# Binding the Gemmatimonadaceae mRNA interferase: one minibinder interface, side chain by side chain

The most distinctive residue of this site is an arginine on a target strand, held between an isoleucine and a serine: a positive charge in otherwise largely greasy surroundings. The target is an mRNA interferase from Gemmatimonadaceae, and the binder is a 91-residue helical minibinder. Every structure and outcome on this page is computed; none has been measured.

Target sequence, possibly one domain of the protein: MTGKSAGRVPLRGEVWQVELRPARGREQDGQRPAMIVSVDKFNRGASELVIVIPITKVNKQVASHVPVPRGEAGMEFDSYIKVEDIRSVSKERLVRYRGDLTWPRIEAVQRILRVLLDI

Starting binder sequence: DDDEEDEEIESRILGLARDFMAAMESGSSAEEARAALVGLSTALSELRESGNEALDRRVRRKVIAEIEALAAESEGSLRERLKFLAEMVRQ

Backbone model:
């Protein structure tokens, strides 16, 4: 079994490189790091979907962004999980595993989602 | 017709926003509320990524206006959650 991304089941709290849009931009091949938010049971399910939250290096200092320090989950720069940008995508868009978020990051994302969802 | 297509996109996203706000008001199950939020956010992301910047701005302004109107008539945690939602859509 390889440590590469082929055949790897995405798990909640992992950061993956994800193809979030058709190759439109010149800045990057349309791939962005994103947090896997859907639970492991859903990710293993037959839907072929996962729920992700994209990560950006742009600091807008907004309440819906969760900071991720450089070095965590393979981030080269201080980065920000854009919870407002949560979306479902096909598992086919998952390019490669990058690393794991720590529990404080995961908990912070969950807290923002709980505010919106009243759970 | 581009105008007709734009109106259909706008109507769909406004409907998704209204569905989520209704879920917030009714206290739907966590799974139902999450699905509605993801549906709305996915549609907004797709619109932004379509490159139709004018439609993206117009739709978001209308969604925010509806959220803020409900927030103004709401109290307690619902009011604060709606304000937070409006801020998220503004991003």

The arginine is target R87, flanked by I86 and S88. Nearby lie the target's loop residues V62 to S64 and V83 to D85, and its last helix and tail, from I112 to I119. In the starting design, binder helix 2 runs along both the strand and the tail, helix 4 covers the last helix, and F20 on helix 1 reaches L117. Each candidate below carries two replacements and is compared with the current lead, which at first is the starting design.

## Helices 2 and 4 along the strand and tail

The first candidate changes S to D at position 41 and L to I at position 85. On helix 2, S41 hydrogen-bonds to the backbone of target E84 and I86 and packs on I86; on helix 4, L85 packs on L116. The pair is predicted to be highly damaging, and the lead stays. The model finds no dependable placement for this binder, so there are no new contacts to read. One likely factor is the negative charge D41 brings close to target E84 and D85.

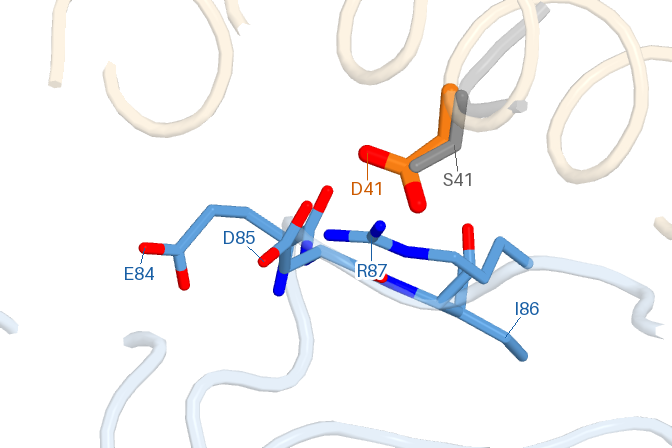
S to D at position 41, laid onto the earlier design's pose, with the old side chain gray, the new one orange and target E84, D85, I86 and R87 blue. These views use one predicted model apiece and draw its polar contacts as dashes; the text goes by what most predictions agree on, which may be fewer bonds.

Next come R to M at position 34 and E to S at position 75. R34, on helix 2, packs on target L117, while E75 sits in a loop without steady target contact. This candidate is expected to be a stronger binder and becomes the current lead, with both replacements carried forward. M34 packs on I86 as well as L117, and S75 still touches nothing steadily. An uncharged, flexible side chain probably suits these greasy neighbors better than arginine, though the two changes are not tested apart.

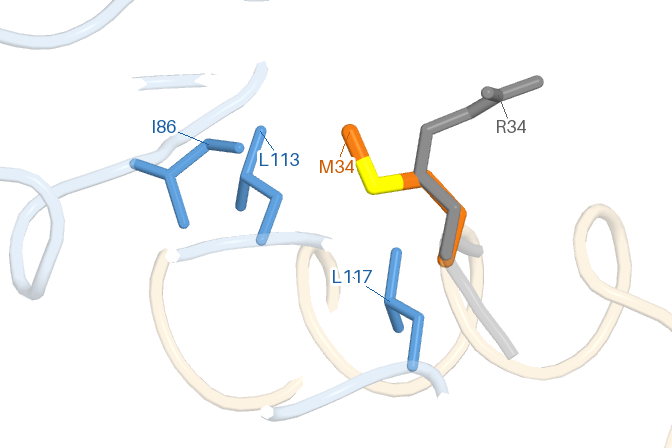
R to M at position 34, beside target I86, L113 and L117.

Another candidate replaces G with Q at position 51 and R with K at position 81. G51, in the loop after helix 2, has no steady contact. R81, on helix 4, packs on target V115 and D118, forms a salt bridge with D118 and hydrogen-bonds to the backbone of L116. The pair is expected to reduce affinity, so the lead is unchanged. K81 keeps the packing and the salt bridge but loses the hydrogen bond, which may explain the drop; Q51 makes no steady contact.

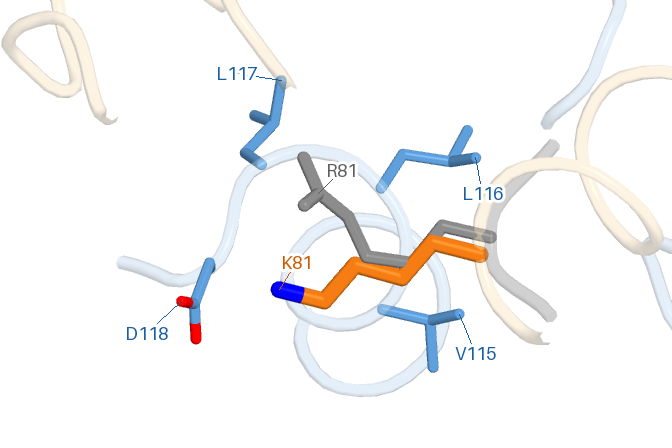
R to K at position 81, beside target V115, L116, L117 and D118.

Two helix 2 alanines change together: A to Q at position 30 and A to I at position 33. A30 packs on target I119, and A33 only grazes L117. The result is predicted to destabilize the complex, and neither replacement is kept. Q30 still packs on I119 and I33 now packs on L117, but F20 and L37 both lose their packing on L117. The larger side chains may be crowding their neighbors, even though R81 gains packing on L116 and M88 on V83.

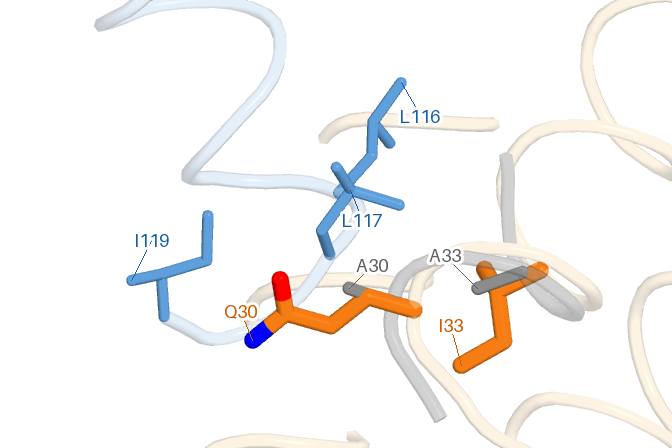
A to Q at position 30 and A to I at position 33, beside target L116, L117 and I119.

## The middle of helix 2 and the C-terminal loop

This candidate has L to I at position 37 and Q to R at position 91. L37 packs on target L116 and L117 from helix 2; Q91, in the C-terminal loop, packs on V62 and E84. It is expected to be a much weaker binder, and the lead stands. No reliable pose emerges. Leucine and isoleucine are alike in size and polarity, and arginine's charge is opposite to that of E84, so simple chemistry offers no clear reason.

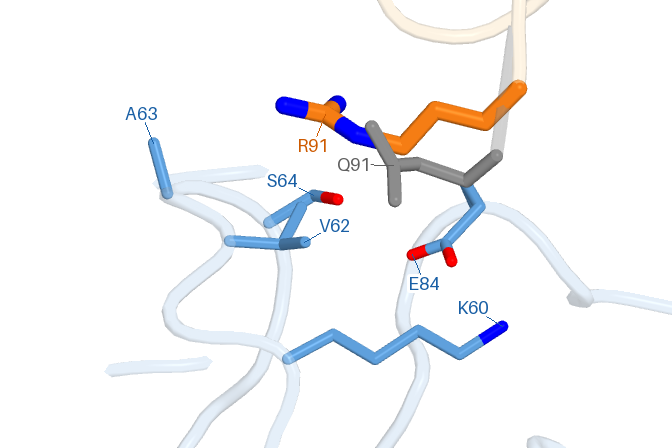
Q to R at position 91, beside target K60, V62, A63, S64 and E84.

T to L at position 42 is paired with a second trial of G to Q at position 51. T42 packs on target R87 and hydrogen-bonds to the backbone of S88, while G51 remains without steady contact. The pair is predicted to be severely damaging and is dropped. The binder's position is again unresolved. Leucine is bulkier than threonine and cannot make a side-chain hydrogen bond, a plausible source of trouble here.

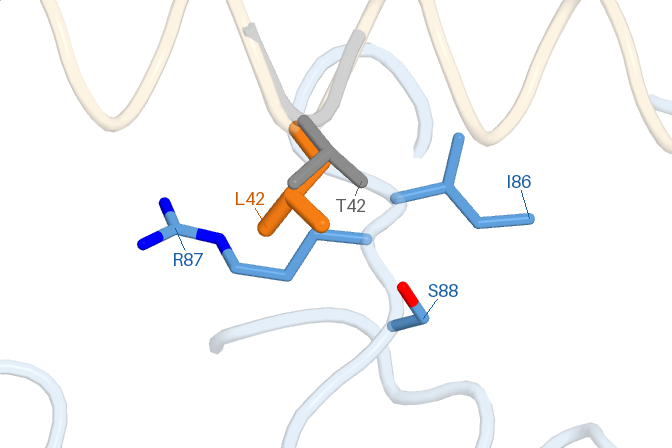
T to L at position 42, laid onto the earlier design's pose, beside target I86, R87 and S88.

Tyrosine then enters twice, as L to Y at position 37 and Q to Y at position 91. The old residues pack on target L116 and L117, and on V62 and E84, respectively. Affinity is expected to fall, and the lead holds. Y37 in fact packs on I86, L116 and L117 and hydrogen-bonds to the backbone of E84, while F20 gains packing on L116. Y91, however, makes only slight contact with V62, S64 and E84. That weakened loop contact may contribute, but the contacts do not settle the matter.

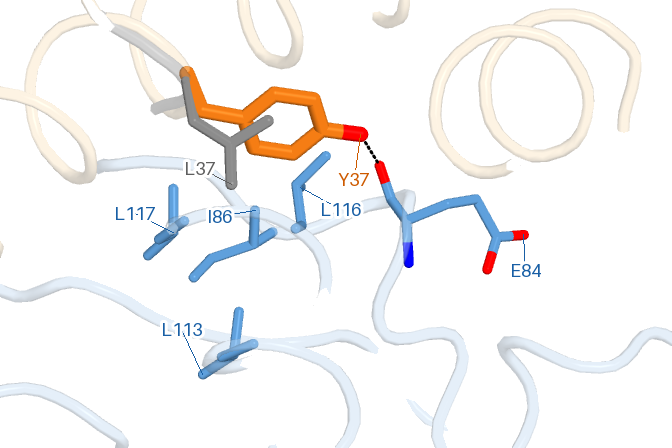
L to Y at position 37, beside target E84, I86, L113, L116 and L117.

The following replacements are V to F at position 38 and G to K at position 51. V38 packs on target I51, I86, R87 and S88; G51 has no steady partner. The candidate is predicted to destabilize the complex strongly, leaving the lead as it was. The model cannot place it with any assurance. Phenylalanine is much larger than valine, and there may be no room for it among four target residues.

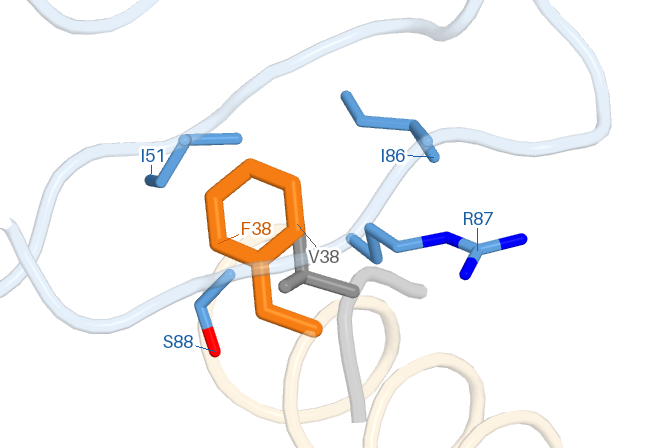
V to F at position 38, beside target I51, I86, R87 and S88.

## Helix 1 and the outer contacts

Here F becomes L at position 20 and E becomes M at position 87. F20 packs on target L117 from helix 1, whereas E87, on helix 4, has no steady target contact. The pair is predicted to be highly advantageous; it becomes the current lead, and both replacements are carried forward. L20 touches L117 only lightly, but M87 packs on V62. A33 now packs on L117, M34 on L113 and L37 on I86, while F84 loses V115 and L85 loses its packing on L116. A greasy methionine in place of a charged residue near V62 is a likely help, but the shares of the two changes are unknown.

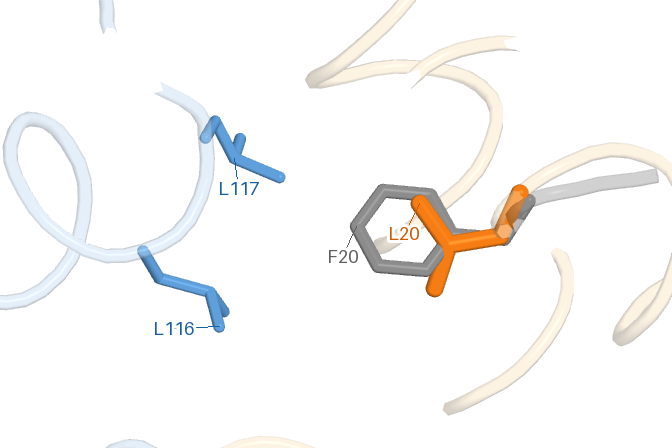
F to L at position 20, beside target L116 and L117.

E to A at position 49 comes with F to L at position 84. E49, near the end of helix 2, packs on target R21 and forms a salt bridge with R87; F84, on helix 4, packs on A63, S64 and I112. This is expected to reduce affinity greatly, so both residues stay as they are in the lead. A49 barely reaches R21 and R24, and L84 packs on L116 instead, with M88 gaining S64. Losing the negative charge opposite R87 is a probable cost, although the change at 84 may matter too.

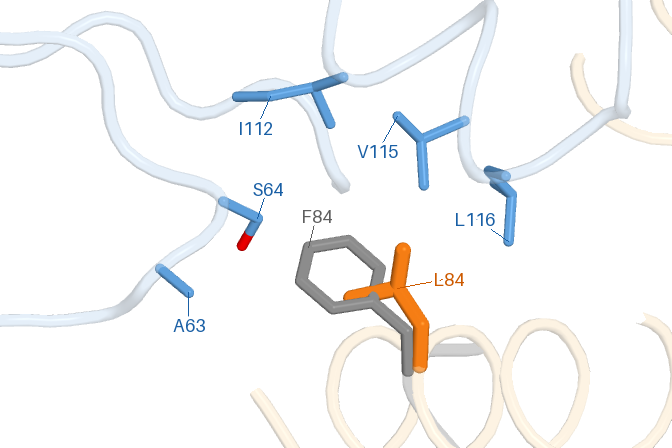
F to L at position 84, beside target A63, S64, I112, V115 and L116.

In the next candidate, S26 on helix 1, which has no steady target contact, becomes A, and E49 becomes D. The glutamate's partners are still target R21 and R87. The pair is predicted to be tolerated, with affinity about the same, and the lead is retained. D49 keeps the salt bridge with R87 but gives up the packing on R21. Preserving the negative charge probably accounts for the small effect.

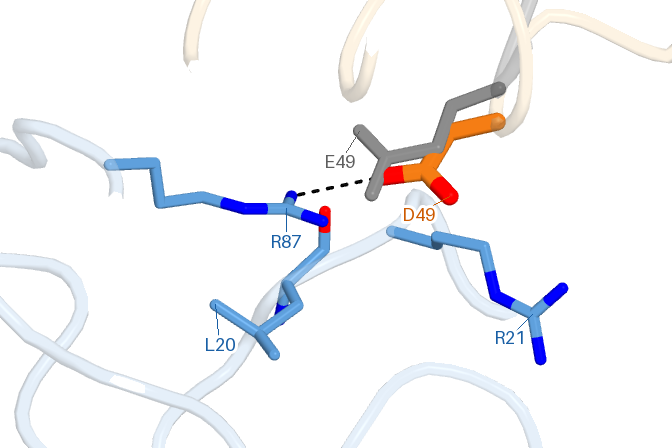
E to D at position 49, beside target L20, R21 and R87.

T to Y at position 42 joins Q to E at position 91. T42 still packs on target R87 and hydrogen-bonds to the backbone of S88, and Q91 packs on V62 and E84. The outcome is a much weaker predicted binder, and the lead does not change. Its binding mode is left undefined. Like leucine, tyrosine is larger than threonine, so limited space at position 42 is a reasonable suspicion.

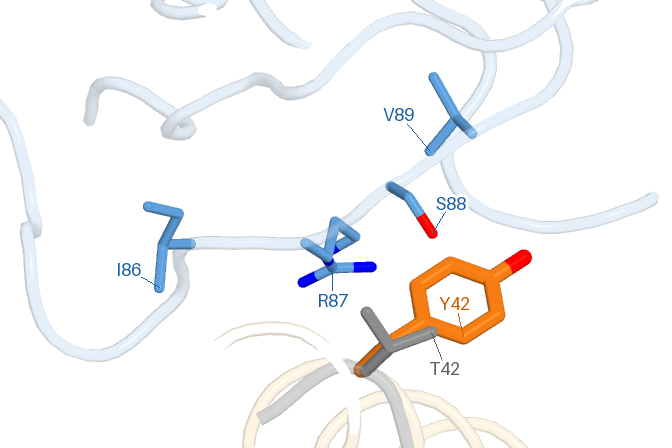
T to Y at position 42, laid onto the earlier design's pose, beside target I86, R87, S88 and V89.

## Helix 2 and its neighbors, revisited

One candidate replaces L with M at position 20 and A with V at position 33. L20 only brushes target L117, while A33 packs on it. The combination is predicted to be strongly damaging and is not adopted. M20 has no steady contact and V33 still packs on L117. L37 loses L117, R81 loses its packing on L116 and F84 loses A63, against gains by M34 on I86, F84 on V115 and R81 in a salt bridge with D118. This mixed exchange does not explain so large a drop.

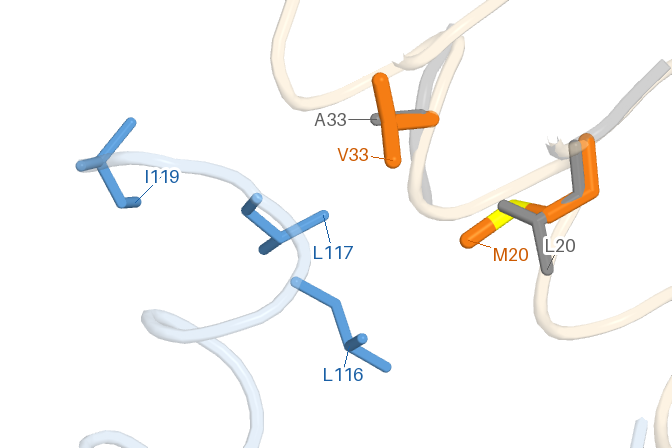
L to M at position 20 and A to V at position 33, beside target L116, L117 and I119.

Positions 49 and 84 change again, now E to L and F to V. E49 contributes its packing on target R21 and salt bridge with R87, F84 its packing on A63, S64 and I112. Affinity is expected to drop sharply, and the lead remains. No trustworthy arrangement is found. Leucine, like alanine, carries no charge to pair with R87, which may be part of the problem.

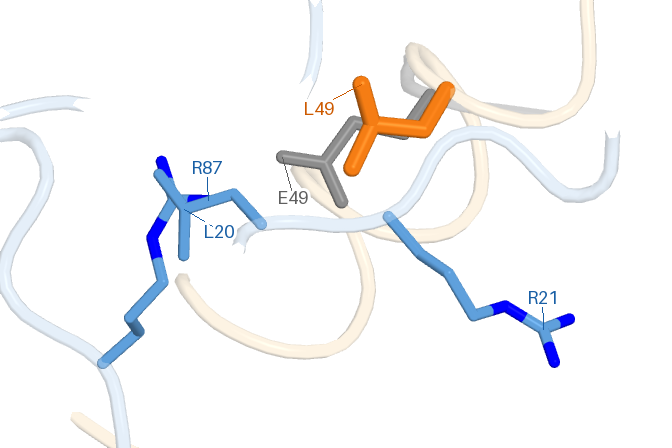
E to L at position 49, beside target L20, R21 and R87.

V to I at position 38 accompanies L to W at position 85. V38 packs on target I51, I86, R87 and S88, and L85 lightly touches L116. The complex is predicted to be greatly destabilized, so the pair is set aside. I38 keeps I51, I86 and R87 but not S88; W85 packs on L116 and M88 gains S64. The contacts alone do not account for the size of the loss, though both new side chains are larger than the old.

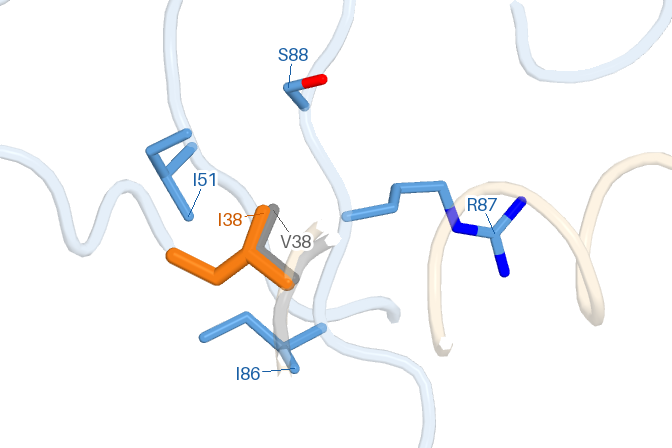
V to I at position 38, beside target I51, I86, R87 and S88.

A to Y at position 30 is tried with R to S at position 81. A30 packs on target I119; R81 packs on L116 and D118 and hydrogen-bonds to the backbone of L116. A large loss of affinity is expected, and the lead is kept. Y30 packs on L117 and I119. S81 packs on D118 and hydrogen-bonds to the backbone of V115 instead, S77 gains a hydrogen bond to D118, and M88 loses V83. Serine is shorter than arginine and uncharged, so it probably replaces it poorly.

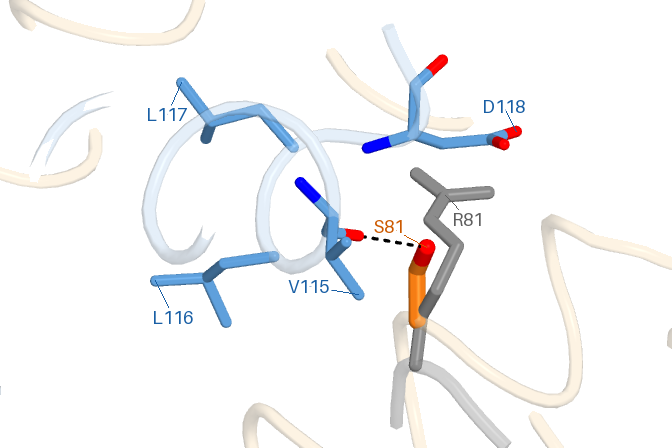
R to S at position 81, beside target V115, L116, L117 and D118.

A further candidate carries E to K at position 49 and M to D at position 87. E49 pairs with target R87 and packs on R21, while M87 packs on V62. The pair is predicted to be very damaging, and the lead stays in place. The model gives no settled pose. K49 would set a positive charge near two target arginines, a likely source of repulsion.

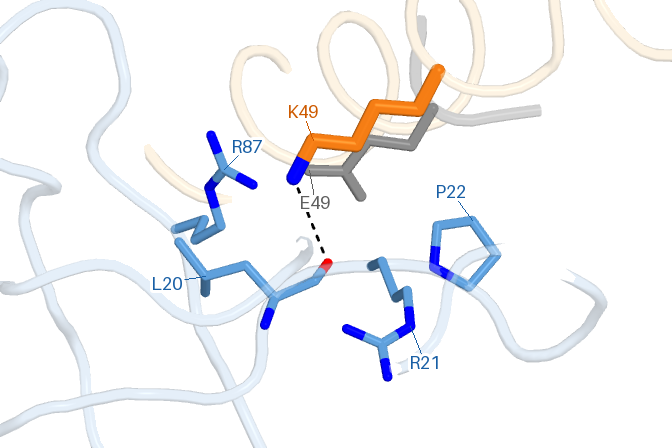
E to K at position 49, beside target L20, R21, P22 and R87.

The overall best is therefore the lead carrying R34M, E75S, F20L and E87M, and it is predicted to bind far more strongly than the starting design.

Final binder sequence: DDDEEDEEIESRILGLARDLMAAMESGSSAEEAMAALVGLSTALSELRESGNEALDRRVRRKVIAEIEALAAESSGSLRERLKFLAMMVRQ

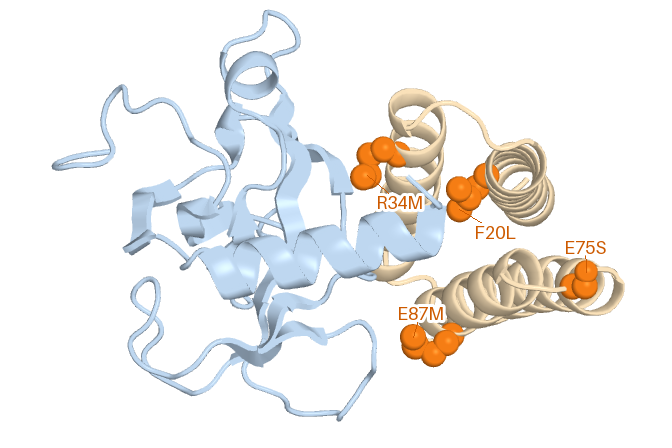
The whole final complex, with the target pale blue, the binder pale orange and the side chains that differ from the start shown as orange spheres.

## What this target wants from a binder

The predictions favor a negative charge at position 49, facing target R87. Aspartate is tolerated there, while alanine, leucine and lysine all appear in much weaker predicted candidates, each alongside a change at 84 or 87. S45 also hydrogen-bonds to R87 in the final model.

Along the strand, they favor small residues: S41 and T42, which hydrogen-bond to the target backbone, and V38, which packs around I86. Larger replacements at 38 and 42 do badly, as does aspartate at 41, though always with a partner change.

Against the last helix and tail, the predictions favor greasy side chains at 34 and 37, with methionine preferred to arginine at 34 and leucine the best seen at 37. Alanine is the best seen at 30 and 33, where every larger residue tried belongs to a candidate predicted to be weaker. At 81, arginine does better than lysine or serine, again with partner changes present.

At the loops, they favor M87 near V62, F84 near A63 and S64, and Q91 near V62 and E84. What to avoid, on this evidence, is losing the charge opposite R87, adding bulk along helix 2, and assuming that extra contacts bring a stronger predicted affinity. Because replacements come in pairs, most of these single-position lessons remain provisional.